# Nanobody design review: cellular retinoic acid-binding protein 2-like

The target was cellular retinoic acid-binding protein 2-like from Enteropneusta, possibly a single domain of it.

Target sequence: MKNMTGKWKQCKAENLEVLLKKMGVGKLHREIISKVIPSLEIYQDGDHFIIRTVTKFRDVELNFTVGECFIDTTLSGENRKAVARWEHGGQRLVVTEFDDKDGKQQTQRELASENELLVTLLYRGVTAKRYFTRVKQH

Starting nanobody, numbered sequentially along the chain: EVQLQASGGGLVQPGGSLRLSCAASGIINSILYRSWYRQAPGKQREVVATIVVDGTTYYQDSVEGRFTISRDMAKNTVYLQMNSLKPEDTAVYFCNAFSIGDNYKRYWGQGTQVTVSS

The two are predicted to dock like this:
Amino acid sequence: MKNMTGKWKQCKAENLEVLLKKMGVGKLHREIISKVIPSLEIYQDGDHFIIRTVTKFRDVELNFTVGECFIDTTLSGENRKAVARWEHGGQRLVVTEFDDKDGKQQTQRELASENELLVTLLYRGVTAKRYFTRVKQH
Amino acid sequence: EVQLQASGGGLVQPGGSLRLSCAASGIINSILYRSWYRQAPGKQREVVATIVVDGTTYYQDSVEGRFTISRDMAKNTVYLQMNSLKPEDTAVYFCNAFSIGDNYKRYWGQGTQVTVSS
């Protein structure tokens, strides 16, 4: 099976509104957020990842190695620390805050098949899912 | 992480004006929208105005026509111009930002008190 490297277009999402409600996001803001459909550009070399989230407004990049703490680029006078780990025998990539031992918020990525990527967002027991298909496949 | 610094509150007579500022520090490239909320004593925090990264604005019905949200992109600062103030506008005002990067994130500034009294 190919690794996660590639360009990925979202084809389906589930439960995003419920997750946003759990975060306390109001109805107007949920409508604004629902209009933003990201795509992904991923480079993976073993445990090293560069993940670009691409929207019509902005591109946001993560660059990390599994097991090593990294700084997420955000609005900050203080650096946000995150870490990635493998789960399910190396099938699931999990990104959390560095000291989030309770798993309060996670982003999970796994290949469902060669051309299907599942991204799971977890917030305090609520899960939402984004389904991506690989672009420009042959 | 993200710091949002709100300022500009104060005491004003009915019919007066105030301008609130919310400076953001750091890189804001993942922010989808910024908002002002207010919370009066004994009430739930409520959204007052929102500006989306594309410039689109939204207002609560009770303040539309009196309040204006705007931004200075160079200073990473959002403003709330409050005109024709009424006693019912008395509240602690909070600025907020929402990020759409790798995950959803909400950021809050410290509140600034606005008091409208005769």

All structures and binding changes described here were predicted by computation, and none was measured.

## Round 1: N103F

Binder N103, in CDR3, hydrogen-bonded to Q105 and T107 on a target strand. Swapping it for phenylalanine was predicted to improve binding, and this variant became the running best. The ring lay against target V95, E97 and Q105, suggesting that covering this surface was worth more than the two hydrogen bonds.

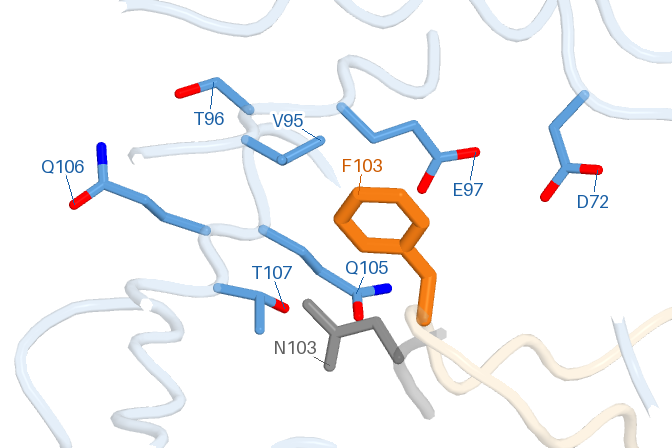
N103F beside target V95, E97, Q105 and T107, with the old side chain gray, the new one orange and target residues blue. In every panel, a dashed line is a polar contact in that particular model; the description keeps to bonds found in a majority of the models.

## Round 2: D102E

The binder's neighbouring D102 touched target L62 and T107 and formed a salt bridge with R109. Glutamate improved predicted binding and was carried forward with F103. It kept those partners and hydrogen-bonded to T107 through its side chain, where aspartate had used its backbone. The extra methylene probably gave the acid a better reach.

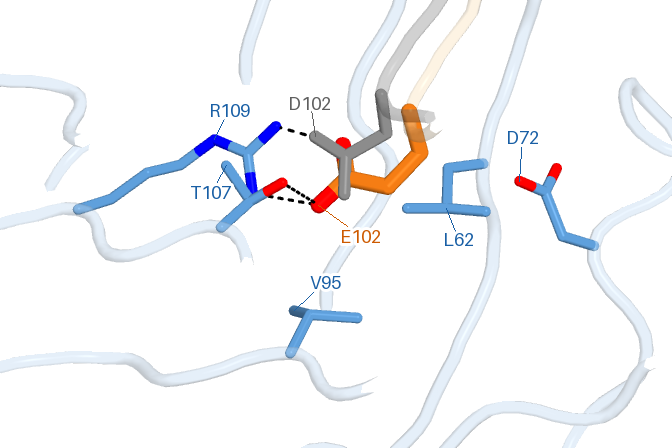
D102E among target L62, T107 and R109.

## Round 3: Y33R

In CDR1, Y33 hydrogen-bonded to target H29 and rested against both H29 and I33. Arginine was predicted to impair binding severely and was dropped. The variant could not be placed reliably on the target, so its contacts were unknown. A flexible cation was plausibly a poor substitute for a ring against this helix.

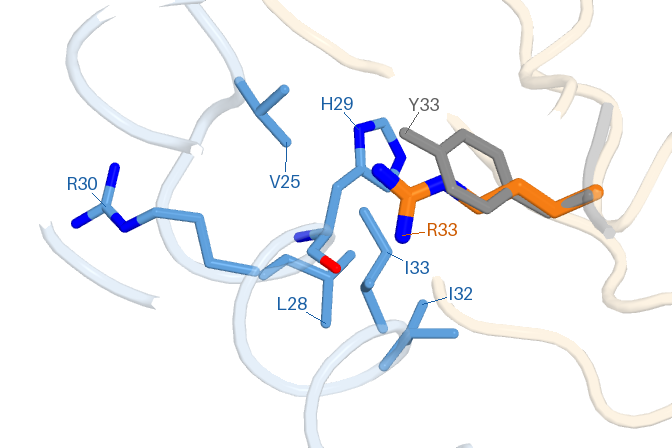
Y33R laid onto the earlier design's pose, near target H29 and I33.

## Round 4: N29D + F98V + F103M

Binder N29 grazed target R58, F98 touched target V25 and I33, and F103 covered target V95–E97, Q105 and Q106. Together the swaps greatly impaired predicted binding, leaving the running best unchanged.

The binder shifted: V98 had no stable partner, M103 moved towards target M23, L121 and Y123, and E102 lost target L62 and T107. Removing two aromatic rings may have unseated CDR3, although no single swap could be blamed.

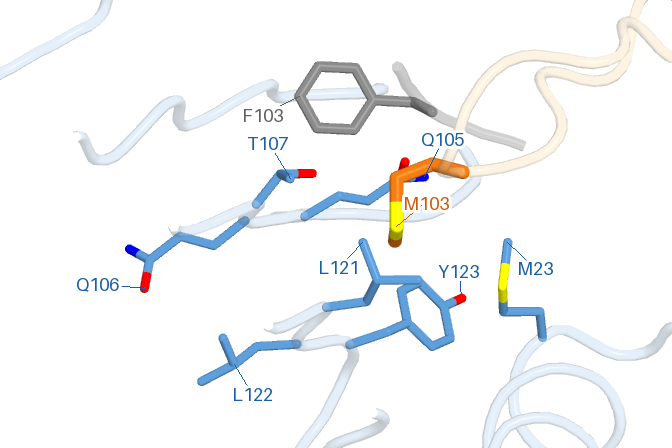
F103M with target M23, Q105, L121 and Y123.

## Round 5: E102R + F103I + R106K

In CDR3, E102 paired with target R109, F103 lay across the strands, and R106 hydrogen-bonded to the backbone of target G24. This combination was predicted to impair binding and was set aside.

In a shifted pose, R102 formed salt bridges with target D72 and E97, I103 touched only target E97 and Q105, and K106 bonded to the target backbone at M23 and G24. The new charge pairs apparently did not repay the lost R109 pairing and reduced packing.

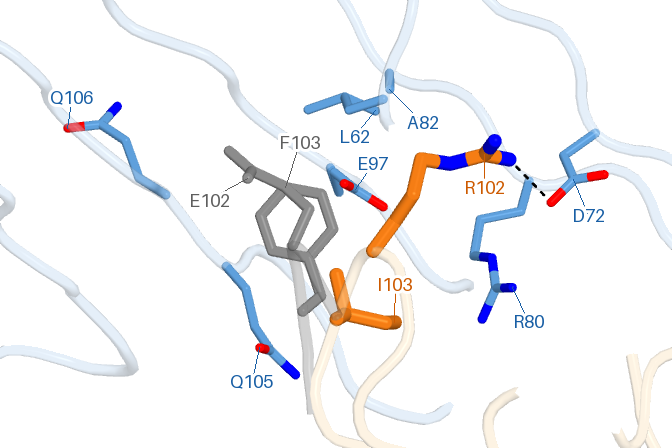
E102R + F103I near target L62, D72, E97 and Q105.

## Round 6: N29S

N29 in CDR1 made only glancing contact with target R58. Serine left predicted binding essentially unchanged and was not adopted. Its backbone hydrogen-bonded to R58, an interaction that needs no particular side chain, which may explain the indifference.

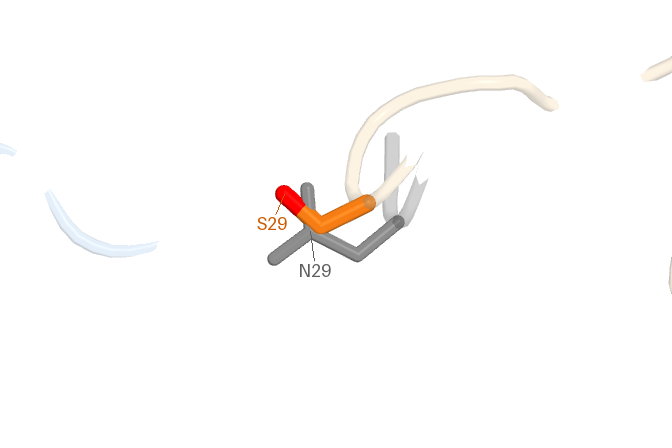
N29S, with no target residue near enough to be drawn.

## Round 7: S30H + F98Y + F103Y

Binder S30 brushed target V60 and T74, while F98 met target V25 and I33 and F103 occupied the patch around target V95. A large predicted impairment ruled out this set.

H30 touched target R58, Y98 kept only I33, and Y103 relocated to target L62, D72, T74 and L75. Added hydroxyls may have been hard to accommodate at the phenylalanine sites, but the swaps were not tested separately.

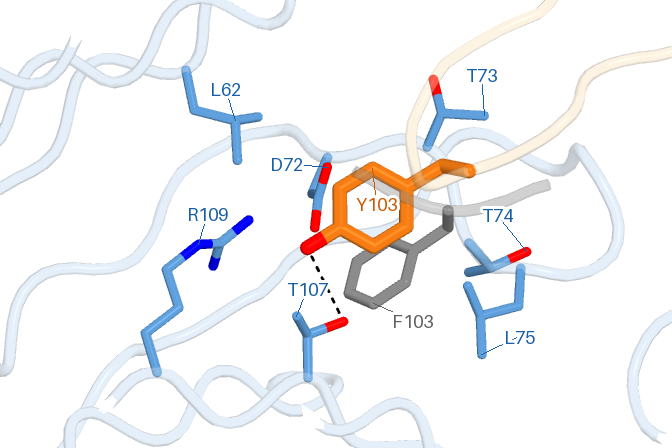
F103Y with target L62, D72, T74 and L75.

## Round 8: F103P

The binder's F103 spanned target V95–E97, Q105 and Q106. Proline was predicted to impair binding sharply, so phenylalanine stayed. P103 reached only E97 and Q105, and binder E102 lost its contact with target L62 and its hydrogen bond to T107. Proline's small surface and constrained backbone could both have contributed.

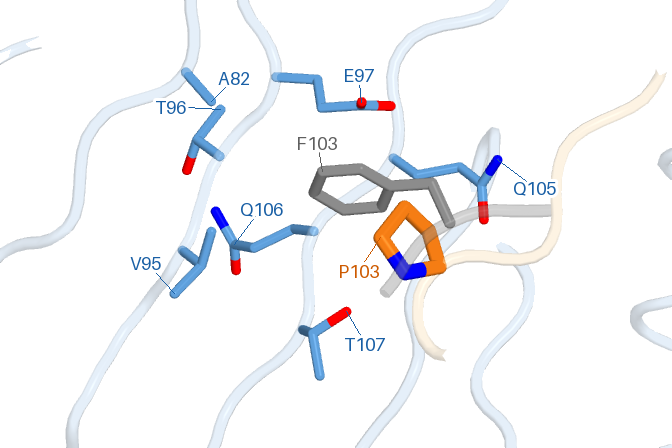
F103P beside target V95, E97 and Q105.

## Round 9: F103R

The target patch beneath binder F103 included acidic E97 and polar Q105. With arginine there, predicted binding was heavily impaired, and the swap was discarded. R103 formed a salt bridge with E97 and a hydrogen bond with Q105, but gave up target V95, T96 and Q106. Polar partners seemingly could not replace the ring's broad packing.

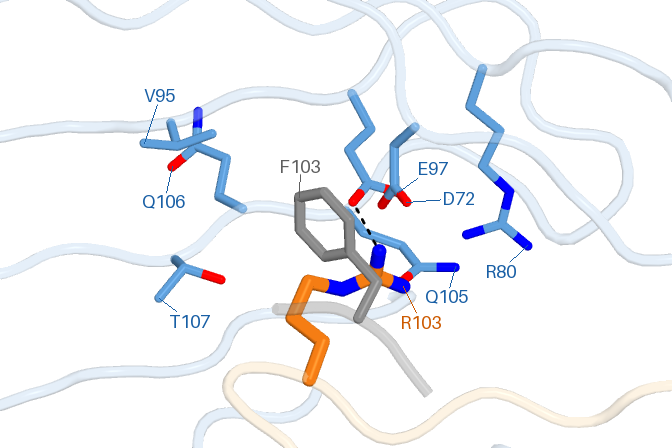
F103R near target V95, E97 and Q105.

## Round 10: F103N

This swap replaced the ring on the target's V95 patch with the original asparagine, now next to binder E102. The reversion was predicted to impair binding greatly, and the running best stood. N103 made only a hydrogen bond to target T107, while E102 lost its own. This again pointed to the value of phenylalanine's packing.

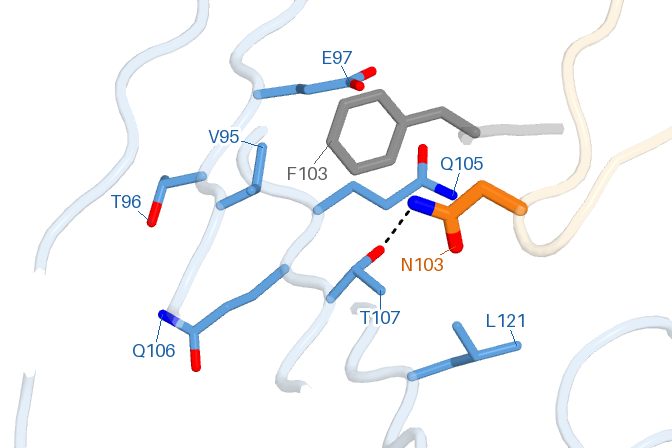
F103N with target V95, E97, Q105 and T107.

## Round 11: E102K

Binder E102 touched target L62, hydrogen-bonded to T107 and paired with R109. Reversing its charge impaired predicted binding, so glutamate was retained. K102 kept L62 and found target D72, A82 and the R80 backbone, but left T107 and R109. As in round 5, pairing with R109 appeared more useful than pairing with a nearby acid.

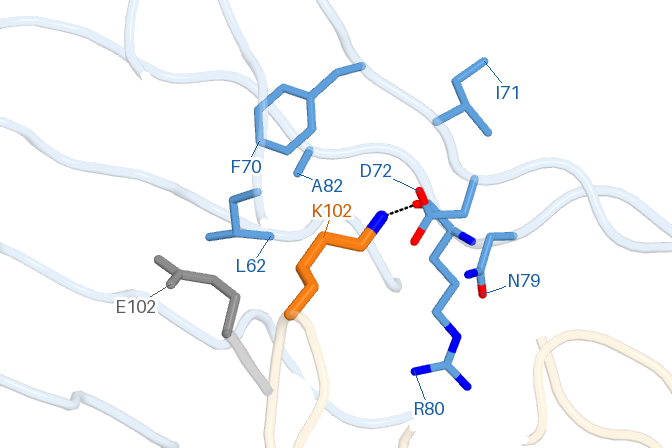
E102K among target L62, D72, R80 and A82.

## Round 12: I27N

I27 in CDR1 scarcely reached target S76. Asparagine made no appreciable difference to predicted binding and was not kept. It hydrogen-bonded to target D72 and touched T74, gains perhaps offset by the cost of stripping water from polar groups.

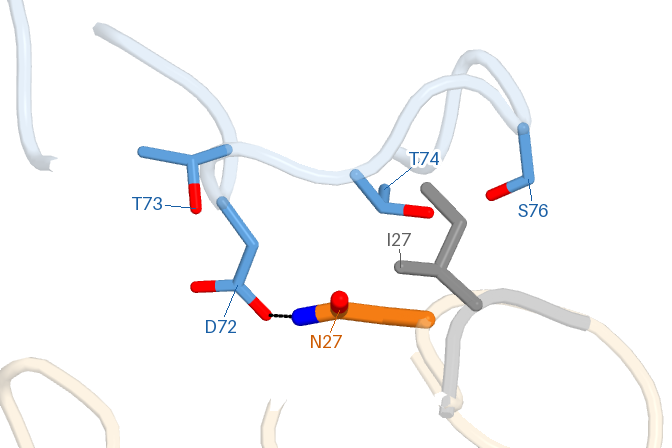
I27N near target D72, T74 and S76.

## Round 13: Y107R

Y107 in CDR3 lightly contacted target L75. Predicted binding held about level with arginine, and tyrosine remained in the running best. R107 found no lasting partner, suggesting that this position contributed little.

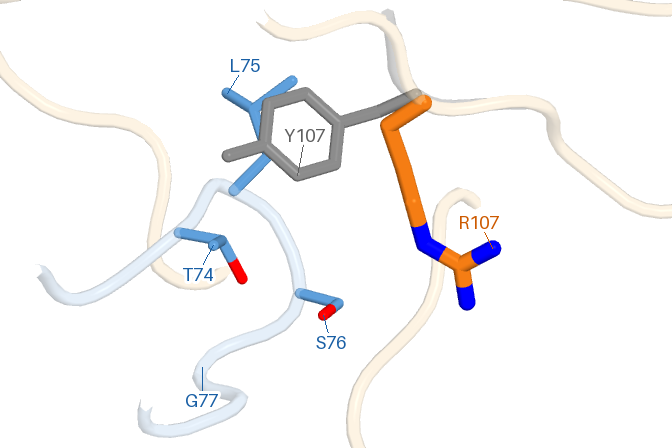
Y107R beside the target loop from T74 to G77.

## Round 14: Y33W + S35L + F98L

Binder Y33 and S35 both hydrogen-bonded to target H29, with F98 nearby against target V25 and I33. The trio was predicted to impair binding severely and was rejected. No dependable model of the complex emerged. Losing both hydroxyls and crowding H29 was one possible cause, and losing the F98 ring was another.

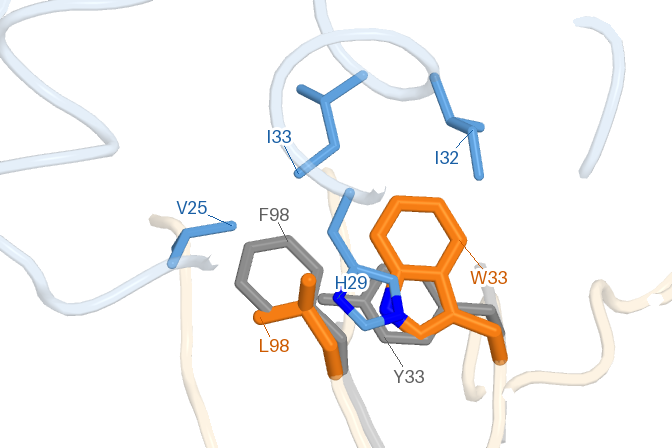
Y33W + F98L with target V25, H29, I32 and I33.

## Round 15: F98L

Here the binder's F98, which lay against target V25 and I33, was swapped alone. Leucine strongly impaired predicted binding and was not carried forward. It kept I33 but lost V25, and binder F103 slipped off target V95 and T96. The ring at 98 may therefore have helped to position the rest of CDR3.

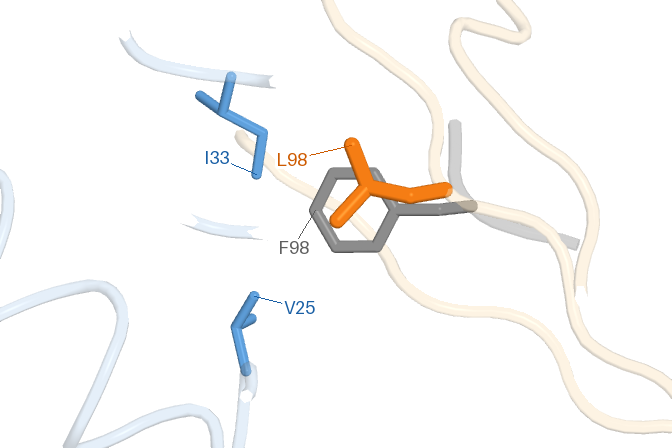
F98L next to target V25 and I33.

## Round 16: S30Y + Y104F + R106Q

Binder S30 skimmed target V60 and T74. Y104 sat against target L20, M23 and L121 and hydrogen-bonded to R130, while R106 bonded to the target backbone at G24. The combination was predicted to improve binding and became the running best.

Y30 settled against target R58, V60 and T74, with a backbone hydrogen bond to R58. F104 gave up R130 but added target L16 and L19, and binder Q106 bonded to the backbone of target M23. Binder E102 lost its side-chain hydrogen bond to target T107. Fuller packing at 30 and 104 was a plausible explanation, though no swap could be credited individually.

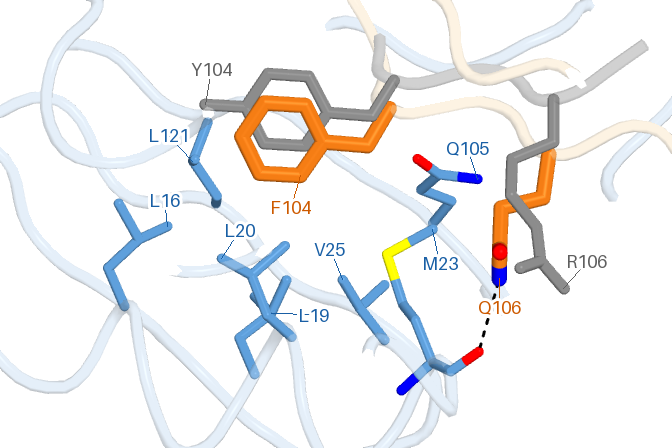
Y104F + R106Q near target L16, L19, L20, M23 and L121.

## S30Y + D102E + N103F + Y104F + R106Q

The best design overall combined rounds 1, 2 and 16. It was predicted to bind far better than the starting nanobody, and its interface was modelled with confidence.

Final sequence: EVQLQASGGGLVQPGGSLRLSCAASGIINYILYRSWYRQAPGKQREVVATIVVDGTTYYQDSVEGRFTISRDMAKNTVYLQMNSLKPEDTAVYFCNAFSIGEFFKQYWGQGTQVTVSS

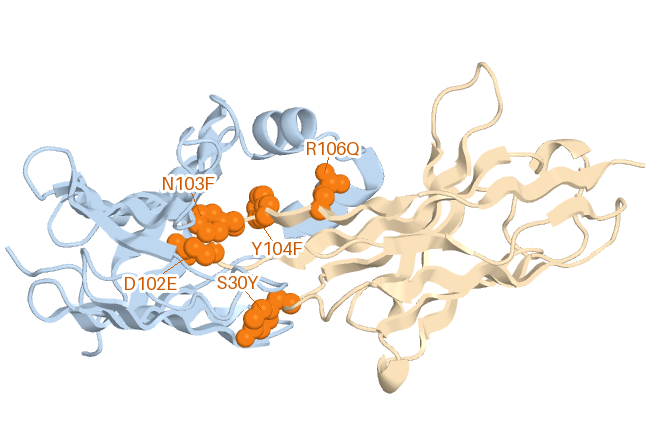
The final complex, with the target pale blue, the binder pale orange and side chains that differ from the start as orange spheres.

## What this target wants from a binder

In CDR3, the predictions favored phenylalanine at 103 across the target strands, glutamate at 102 paired with target R109, and phenylalanine at 98 against target I33. In CDR1 they favored keeping Y33, which joined binder S35, Y37 and T50 in hydrogen-bonding to target H29. Binder Y30, F104 and Q106 were favored as a set, with F104 in a pocket of target leucines and methionine.

The single swaps at binder positions 27, 29 and 107 changed little. The predictions argued against a positive charge at 33, 102 or 103, and against trading the rings at 98 and 103 for smaller or more polar side chains, even when the replacement made a new salt bridge or hydrogen bond.